Student: The target is a bacterial rhodanese domain-containing protein: MIKTAGELIAEAQTQINCVDLVSAKTLYENAENPVIIDVREAKNAEKSKLKDSINISRGLIEMKIAKHCPDSETLILTHCGGGGRASLAALTLQKMGYTNVHAITATFDDIKNAFG

The starting design is a 68-residue minibinder: HPETPEERERRNERLAMRIYDTVKDRPLERQRKILTDVMRFYADEGDFEMAEAIRRVVEPVEAAEAAQ

The two are predicted to dock like this:
Amino acid sequence: MIKTAGELIAEAQTQINCVDLVSAKTLYENAENPVIIDVREAKNAEKSKLKDSINISRGLIEMKIAKHCPDSETLILTHCGGGGRASLAALTLQKMGYTNVHAITATFDDIKNAFG
Amino acid sequence: HPETPEERERRNERLAMRIYDTVKDRPLERQRKILTDVMRFYADEGDFEMAEAIRRVVEPVEAAEAAQ
Repeated sequence: MIKTAGELIAEAQTQINCVDLVSAKTLYENAENPVIIDVREAKNAEKSKLKDSINISRGLIEMKIAKHCPDSETLILTHCGGGGRASLAALTLQKMGYTNVHAITATFDDIKNAFG
Repeated sequence: HPETPEERERRNERLAMRIYDTVKDRPLERQRKILTDVMRFYADEGDFEMAEAIRRVVEPVEAAEAAQ
């Protein structure tokens, strides 16, 4: 049986910390050194991205994240276009040992409007 | 032979139930939030038939949540 994308996203969301925009902003504002990871493909980030975010395609998270986040306790907020890839990335980061990871389950447009 | 509209609807219903099965033991609020997010994922990807199948699963969860 081949699992659907929806099943994998739902499974991830039962195991990770999902946050809405209000909670995400509160976490970001209260953290000393927060990191926002945009897990969309580079072409999307080239068109429009959050000013202070770091773009790492979801498929490259395992290879690239340590250069940006060497401390396992760093607040990491993941986002994508709608929350699915961000949820999968958050699960992967937790499996790698990051202890303070949250996936923003909102559209990129809404995130951009809230964070600038 | 190609899948009939009725066969496609039943397949989508089965897949929506498999998605529901991943969250069915969680609190109703968690079920609703996750299923709604997945429904939106399919709608955003243009699979409106699958989004509708999931919406039909979300409705009873919303009703049960409202009743508690």

Where do they meet?

Tutor: Every structure and binding outcome we discuss is predicted by computation, not measured. The site centres on a target helix running from Ala5 to Thr14, preceded by a loop from Met1 to Thr4. Nearby lie the target's Gly81 to Gly84, Thr105 and Thr107. The binder faces this surface with two helices and the loop joining them.

Student: The first round is Ile34Trp, in binder helix 2, where isoleucine rests against target Ala10, Gln13 and Thr14. Does it leave affinity intact?

Tutor: No, predicted affinity drops sharply, so the starting design remains the current lead. The variant has no reliable placement on the target. An indole ring is probably too bulky for this space between helices.

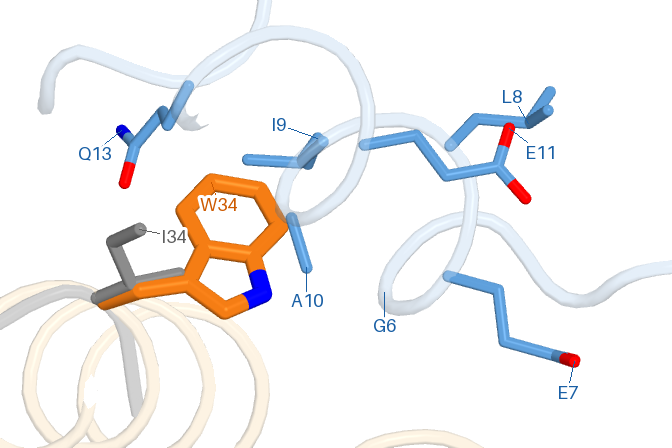
Ile34Trp overlaid on the earlier pose near target Ala10 and Gln13, with the old side chain gray, the new one orange and target residues blue. Each close-up shows one of several predicted models, with close polar atoms joined by dashes; the text goes by what most predictions agree on, which may be fewer bonds.

Student: Binder Ile19, in helix 1, lies against target Gly6 and Glu7. With Ile19His, is binding tightened or loosened?

Tutor: Greatly loosened, by the look of the prediction, and no trustworthy complex emerges. Glycine lets a partner approach its backbone closely, and a rigid, polar ring may fit poorly at such short range.

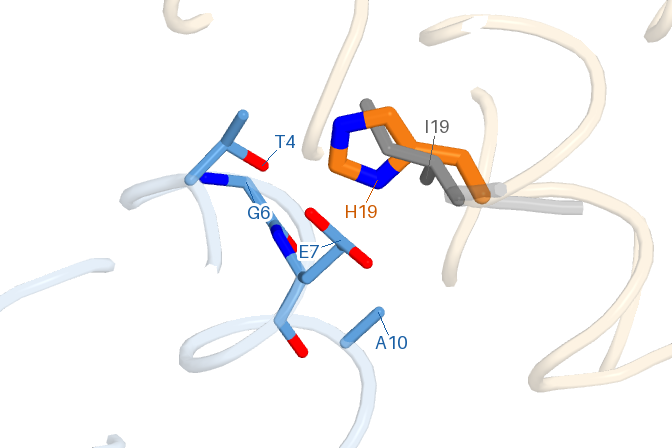
Ile19His overlaid on the earlier pose, beside target Thr4, Gly6, Glu7 and Ala10.

Student: Asp44, in binder helix 2, has no steady contact with the target. Give me a call on Asp44His: keep, cut, or indifferent?

Tutor: Keep; predicted binding improves, and this becomes the current lead. His44 hydrogen-bonds to the backbone of target Gly81 and lies against Gly81 and Gly82. A glycine loop offers exposed backbone, which a flat ring capable of hydrogen bonding seems to suit.

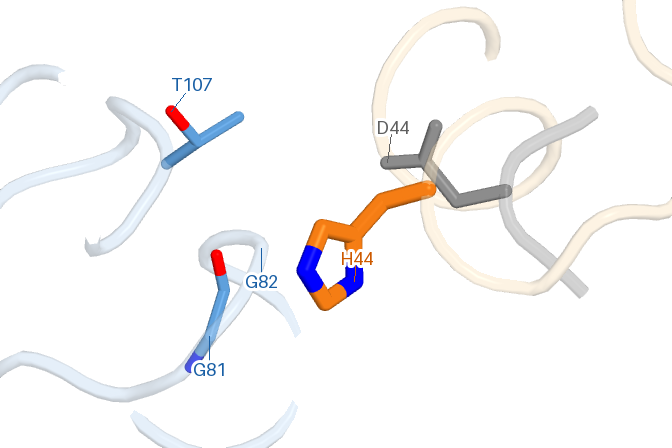
Asp44His with target Gly81, Gly82 and Thr107.

Student: Next come Ile34Asn and Val38Trp together in helix 2. Ile34 touches target Ala10, Gln13 and Thr14, and Val38 touches target Gly6 and Ala10. Could the pair weaken the interaction?

Tutor: Yes, it is predicted to weaken it greatly, leaving no dependable pose. Asparagine gives up hydrophobic surface, while tryptophan may crowd the target helix. Either or both could be responsible, and neither is kept.

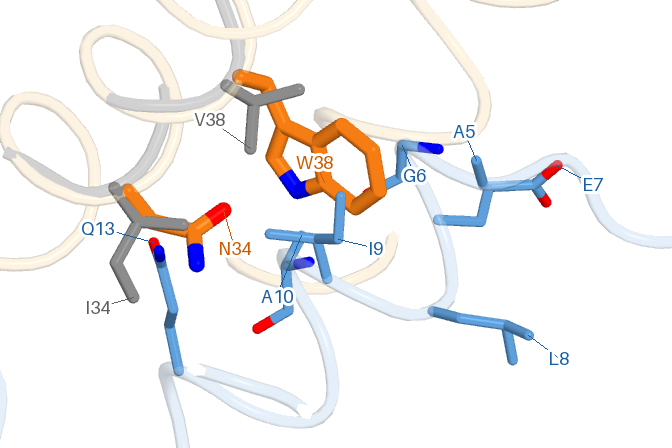
Ile34Asn and Val38Trp overlaid on the earlier pose, near target Gly6, Ile9, Ala10 and Gln13.

Student: In the current lead, Thr22 of helix 1 contacts target Ala10 and Glu11, while Asp37 of helix 2 touches and hydrogen-bonds to target Thr105. Which direction does affinity move with Thr22Val plus Asp37Leu?

Tutor: Upward, in the prediction, so both join His44 in the current lead. Val22 meets target Glu7, Ala10 and Glu11, and Leu37 meets target Gly83 and Thr105. Binder Val38 also reaches target Ile9, though Ile34 loses target Thr14 and His44 no longer nestles against the glycines. Better hydrophobic packing or removal of the aspartate's charge may help, but the two edits cannot be credited separately.

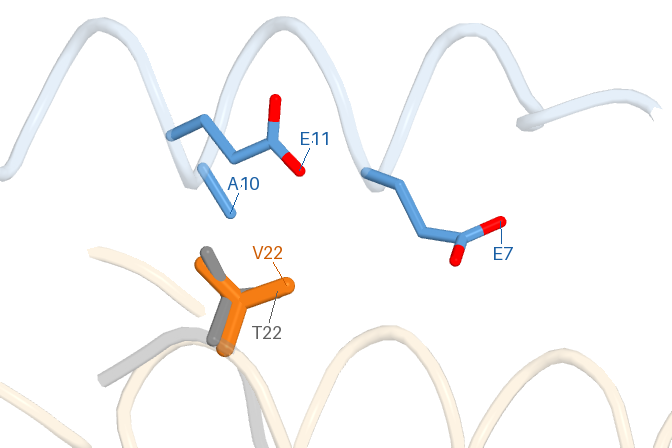
Thr22Val with target Glu7, Ala10 and Glu11.

Student: Tyr42, in binder helix 2, sits against target Gly6 and hydrogen-bonds to its backbone. Does Tyr42Met compromise recognition?

Tutor: Yes, predicted recognition is badly compromised, with no credible bound arrangement. Methionine has neither the flat ring nor the hydroxyl, so it probably cannot hold that backbone as tyrosine does.

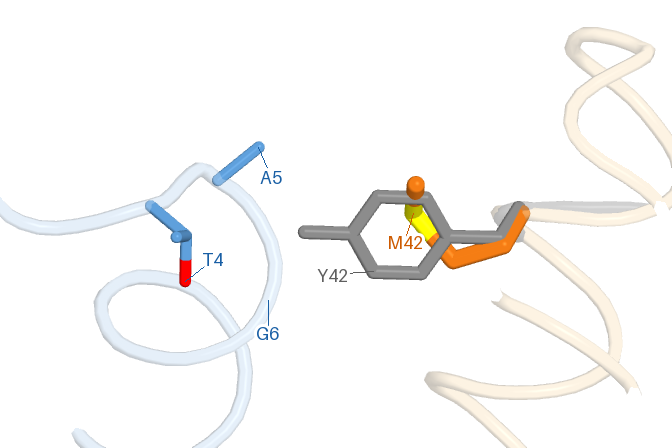
Tyr42Met overlaid on the earlier pose, beside target Thr4, Ala5 and Gly6.

Student: Val23 in binder helix 1 grazes target Ala10 and Thr14, and Arg26 in the binder's loop leans on that same threonine. Does Val23Thr with Arg26Ser leave affinity intact?

Tutor: No, computed affinity falls steeply, and the binder's position becomes uncertain. Serine may be too short to reach target Thr14, and threonine adds polarity at the edge of the interface. This round cannot separate those effects.

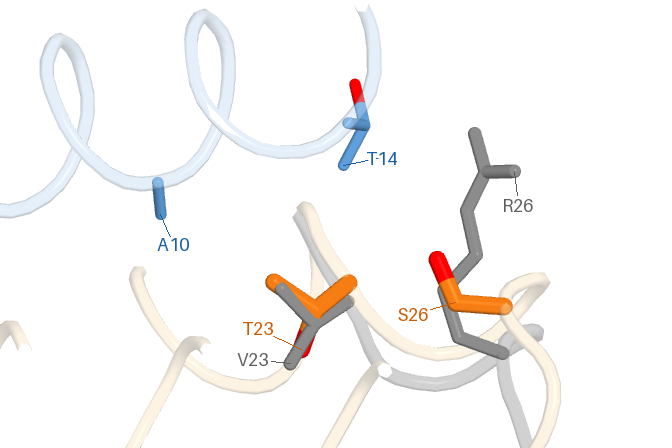
Val23Thr and Arg26Ser with target Ala10 and Thr14.

Student: Binder Val22 now lies against target Glu7, Ala10 and Glu11. With Val22His, is binding tightened or loosened?

Tutor: Loosened, as modelled, so valine stays. Histidine still touches the target's glutamates but loses Ala10. A compact hydrophobic side chain seems a better match for that alanine's methyl group.

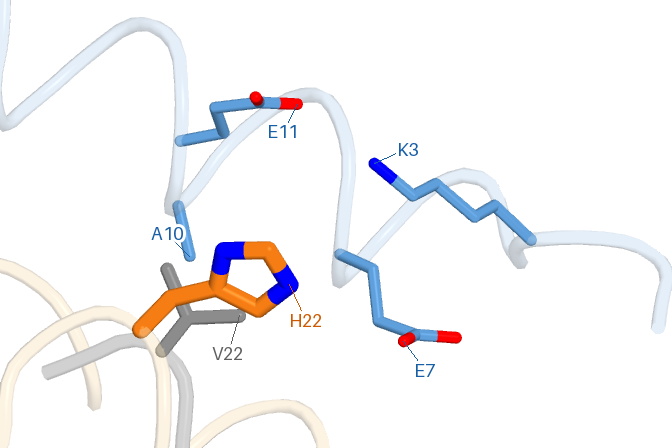
Val22His with target Lys3, Glu7, Ala10 and Glu11.

Student: Back to binder Ile19, over target Gly6 and Glu7. What is your call on Ile19Thr: keep, cut, or indifferent?

Tutor: Indifferent; predicted binding is about flat, and the current lead retains isoleucine. Threonine only brushes target Thr4, Gly6, Glu7 and Ala10, and binder Val22 loses target Glu7. Set beside the histidine result, this suggests that avoiding a bulky ring matters more here than filling the space.

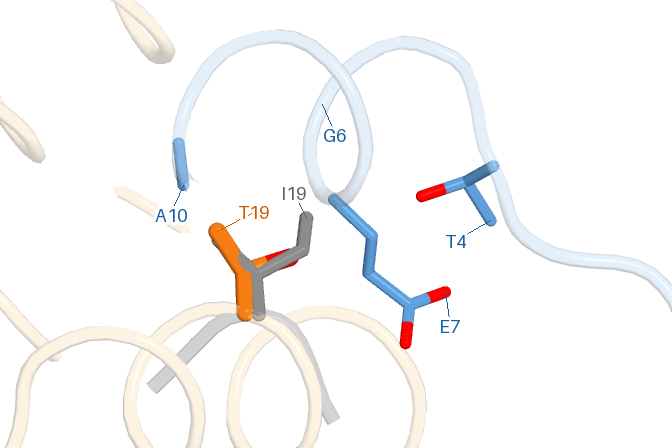
Ile19Thr with target Thr4, Gly6, Glu7 and Ala10.

Student: Arg18, in binder helix 1, touches target Met1 and Glu7, forms a salt bridge with that glutamate, and hydrogen-bonds to the backbone of target Ile2. Could Arg18Trp weaken the interaction?

Tutor: Yes, a large weakening is expected. Tryptophan keeps only the contact with target Met1, and binder Val22 loses target Glu7. The salt bridge and hydrogen bond are gone, and bulk apparently cannot replace them.

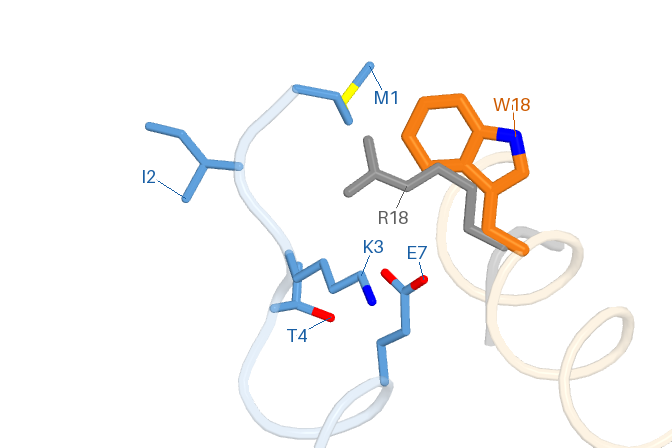
Arg18Trp with target Met1, Ile2 and Glu7.

Student: Which direction does affinity move with Arg26Leu, at the binder loop position that rests on target Thr14?

Tutor: Far downward, by prediction, with no convincing docked structure. This lone edit points to arginine itself as important. Its reach or charge may matter, though the modest contact doesn't explain so large a loss.

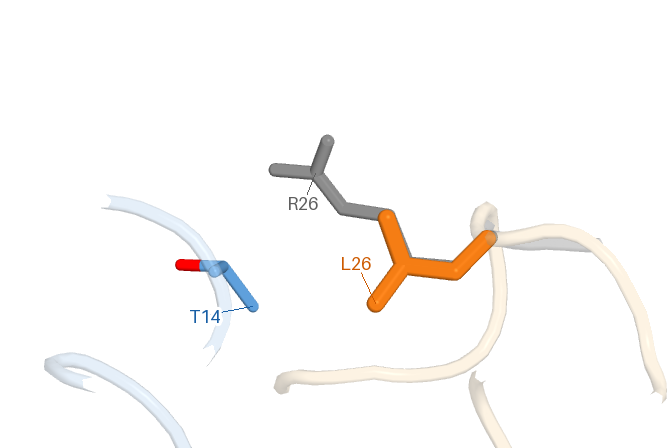
Arg26Leu overlaid on the earlier pose, beside target Thr14.

Student: Now Arg26Leu comes with Arg30Lys. Arg26 touches target Thr14, and Arg30, in binder helix 2, hydrogen-bonds to the backbone of target Gln13. Does the pair compromise recognition?

Tutor: Yes, modelled recognition suffers severely, and again the binder cannot be placed with assurance. Arg26Leu does that alone, so we learn only that lysine at position 30 doesn't rescue it.

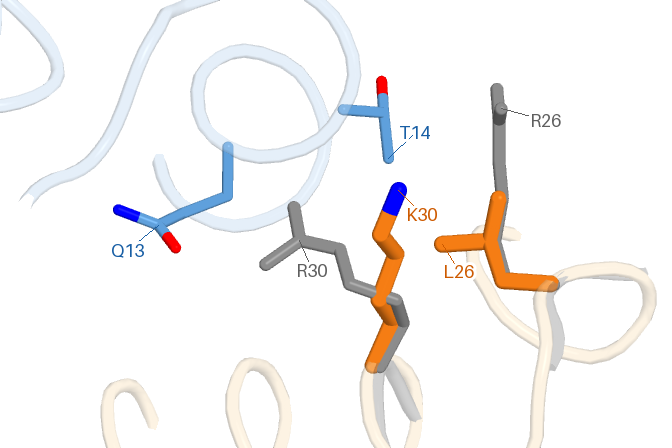
Arg26Leu and Arg30Lys overlaid on the earlier pose, beside target Gln13 and Thr14.

Student: Binder Val23 skims target Ala10 and Thr14, while binder Leu37 contacts target Gly83 and Thr105. Does Val23Asn with Leu37Phe leave affinity intact?

Tutor: No, predicted affinity drops, and neither edit is kept. Asn23 only grazes target Thr14. Phe37 spreads across target Ile9, Gln13, Gly82 to Gly84 and Thr105, while binder Val38 loses target Ile9. The ring may displace its neighbour, or asparagine may suit position 23 poorly. Either way, a broader footprint need not make a better design.

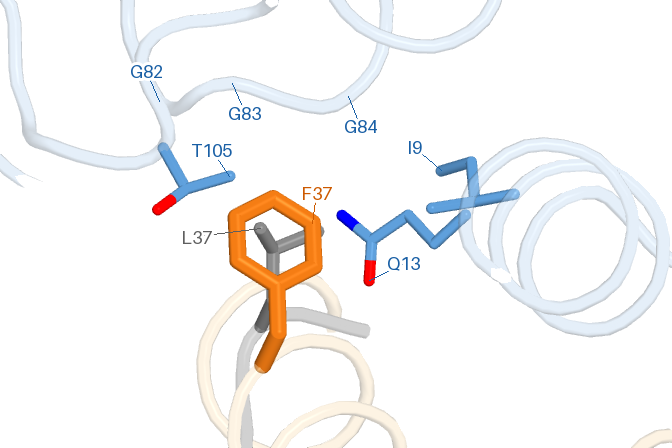
Leu37Phe with target Ile9, Gln13, Gly82 to Gly84 and Thr105.

Student: Tyr42Leu replaces the tyrosine that covers target Gly6 and bonds to its backbone. Is binding tightened or loosened?

Tutor: Much loosened, going by the prediction, which yields no well-defined complex. Leucine fares like methionine, so hydrophobicity alone seems insufficient. Neither edit tells us whether the ring or the hydroxyl matters more.

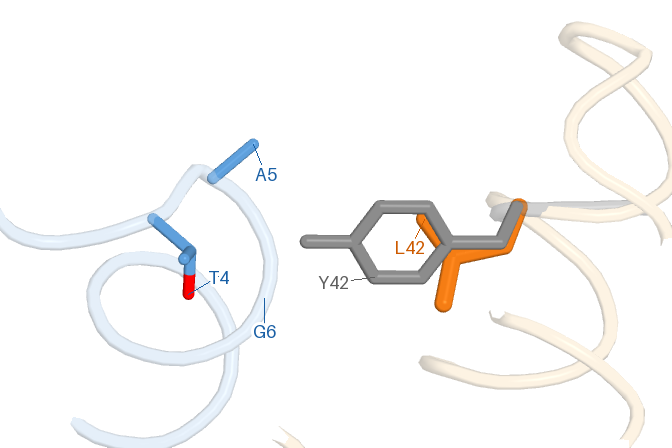
Tyr42Leu overlaid on the earlier pose, beside target Thr4, Ala5 and Gly6.

Student: Binder Val38 fits against target Gly6, Ile9 and Ala10. Give me a call on Val38Phe: keep, cut, or indifferent?

Tutor: Cut; computed binding worsens greatly. Phenylalanine touches the same residues, but its surroundings shift. Binder Leu15, Ile19 and Ile34 lose target Thr4, Glu7 and Ala10, respectively. Meanwhile binder Arg30 bonds to the backbone of target Ile16, Ile34 regains target Thr14, and His44 reaches target Thr107. The ring plausibly wedges the helices apart at the centre, at a cost those outer contacts don't repay.

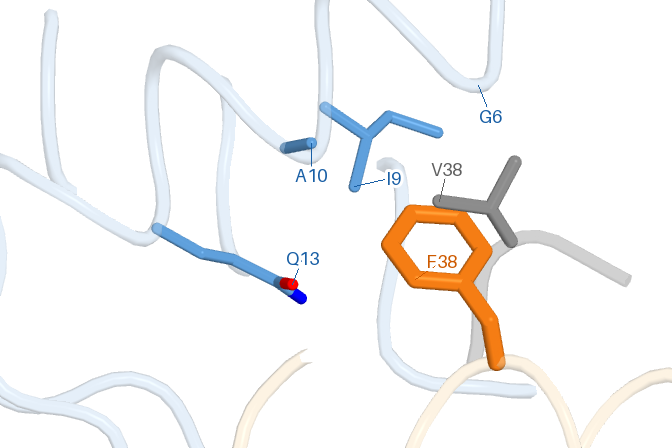
Val38Phe with target Gly6, Ile9, Ala10 and Gln13.

Student: Binder Arg18 engages target Met1, the Ile2 backbone and the charge of Glu7. Could Arg18Glu weaken the interaction?

Tutor: Yes, it is predicted to weaken it severely. Those contacts disappear, and the new glutamate puts a negative charge near target Glu7. Repulsion probably contributes, although the tryptophan result suggests that losing arginine is costly in itself.

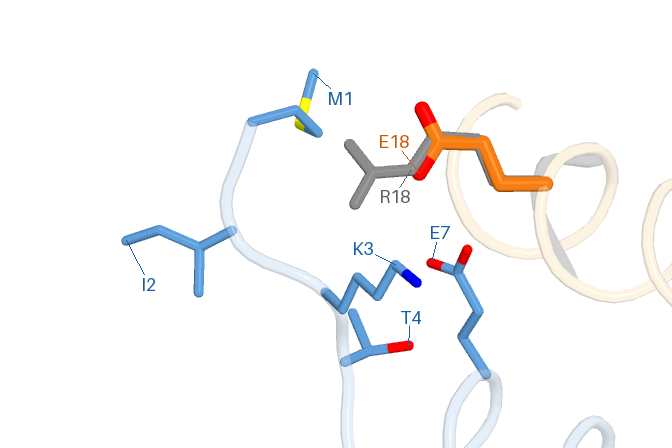
Arg18Glu with target Met1, Ile2 and Glu7.

Student: Which direction does affinity move with Leu37Asn, where the binder's leucine lies against target Gly83 and Thr105?

Tutor: Upward, as predicted, making this the current lead. Asn37 hydrogen-bonds to target Gln13 and touches both it and Thr105. Binder Arg30 and His44 gain hydrogen bonds to the target backbone at Thr14 and Gly81, respectively, and Ile34 regains target Thr14. Binder Val22 loses target Glu7, and Val38 loses target Ile9. A neutral amide seems to suit this polar patch, offering hydrogen bonds that leucine cannot, without the charge of the original aspartate.

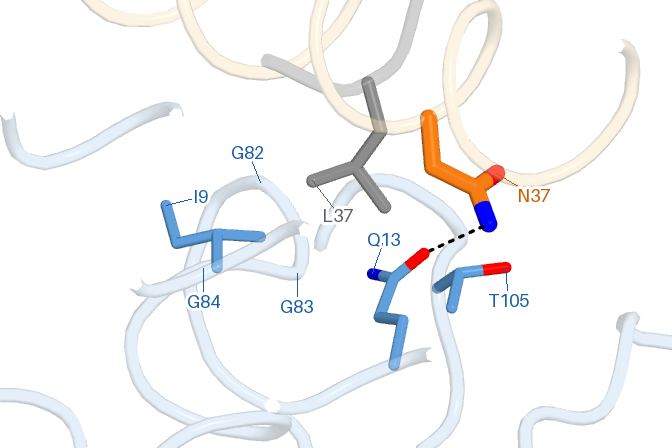
Leu37Asn with target Ile9, Gln13, Gly82 to Gly84 and Thr105.

Student: Which design is best overall?

Tutor: The one carrying Thr22Val, Asp37Asn and Asp44His relative to the start. It is predicted to bind far better than the starting design, and its interface is modelled with confidence.

Its sequence is: HPETPEERERRNERLAMRIYDVVKDRPLERQRKILTNVMRFYAHEGDFEMAEAIRRVVEPVEAAEAAQ

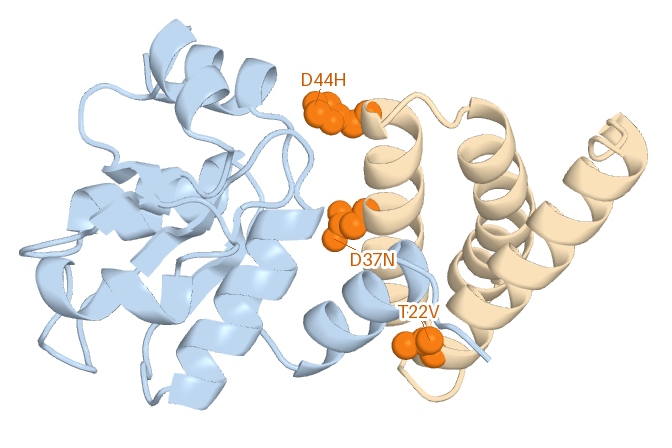
The final complex, with the target pale blue, the binder pale orange, and the changed side chains Val22, Asn37 and His44 as orange spheres.

Student: So what does this target want from a binder?

Tutor: The predictions favor compact, branched side chains against the target helix around Gly6 and Ala10: binder Ile19, Val22, Ile34 and Val38, with threonine tolerated at 19. Binder Leu15 covers target Thr4, and Phe41 covers target Ala5, Ile9 and Gly84, though no edit tests either.

Around that core, they favor specific polar partners: Arg18 for target Glu7 and the Ile2 backbone, Tyr42 for the target's Gly6 backbone, Asn37 for target Gln13, and His44 for the target's glycine loop. They also favor keeping Arg26 against target Thr14. Binder Arg30 bonds to the target backbone nearby, but its own contribution is not isolated.

They disfavor rings at binder positions 19, 22, 34 and 38, tryptophan or a negative charge at 18, shorter uncharged replacements at 26, and simple hydrophobic substitutes for Tyr42.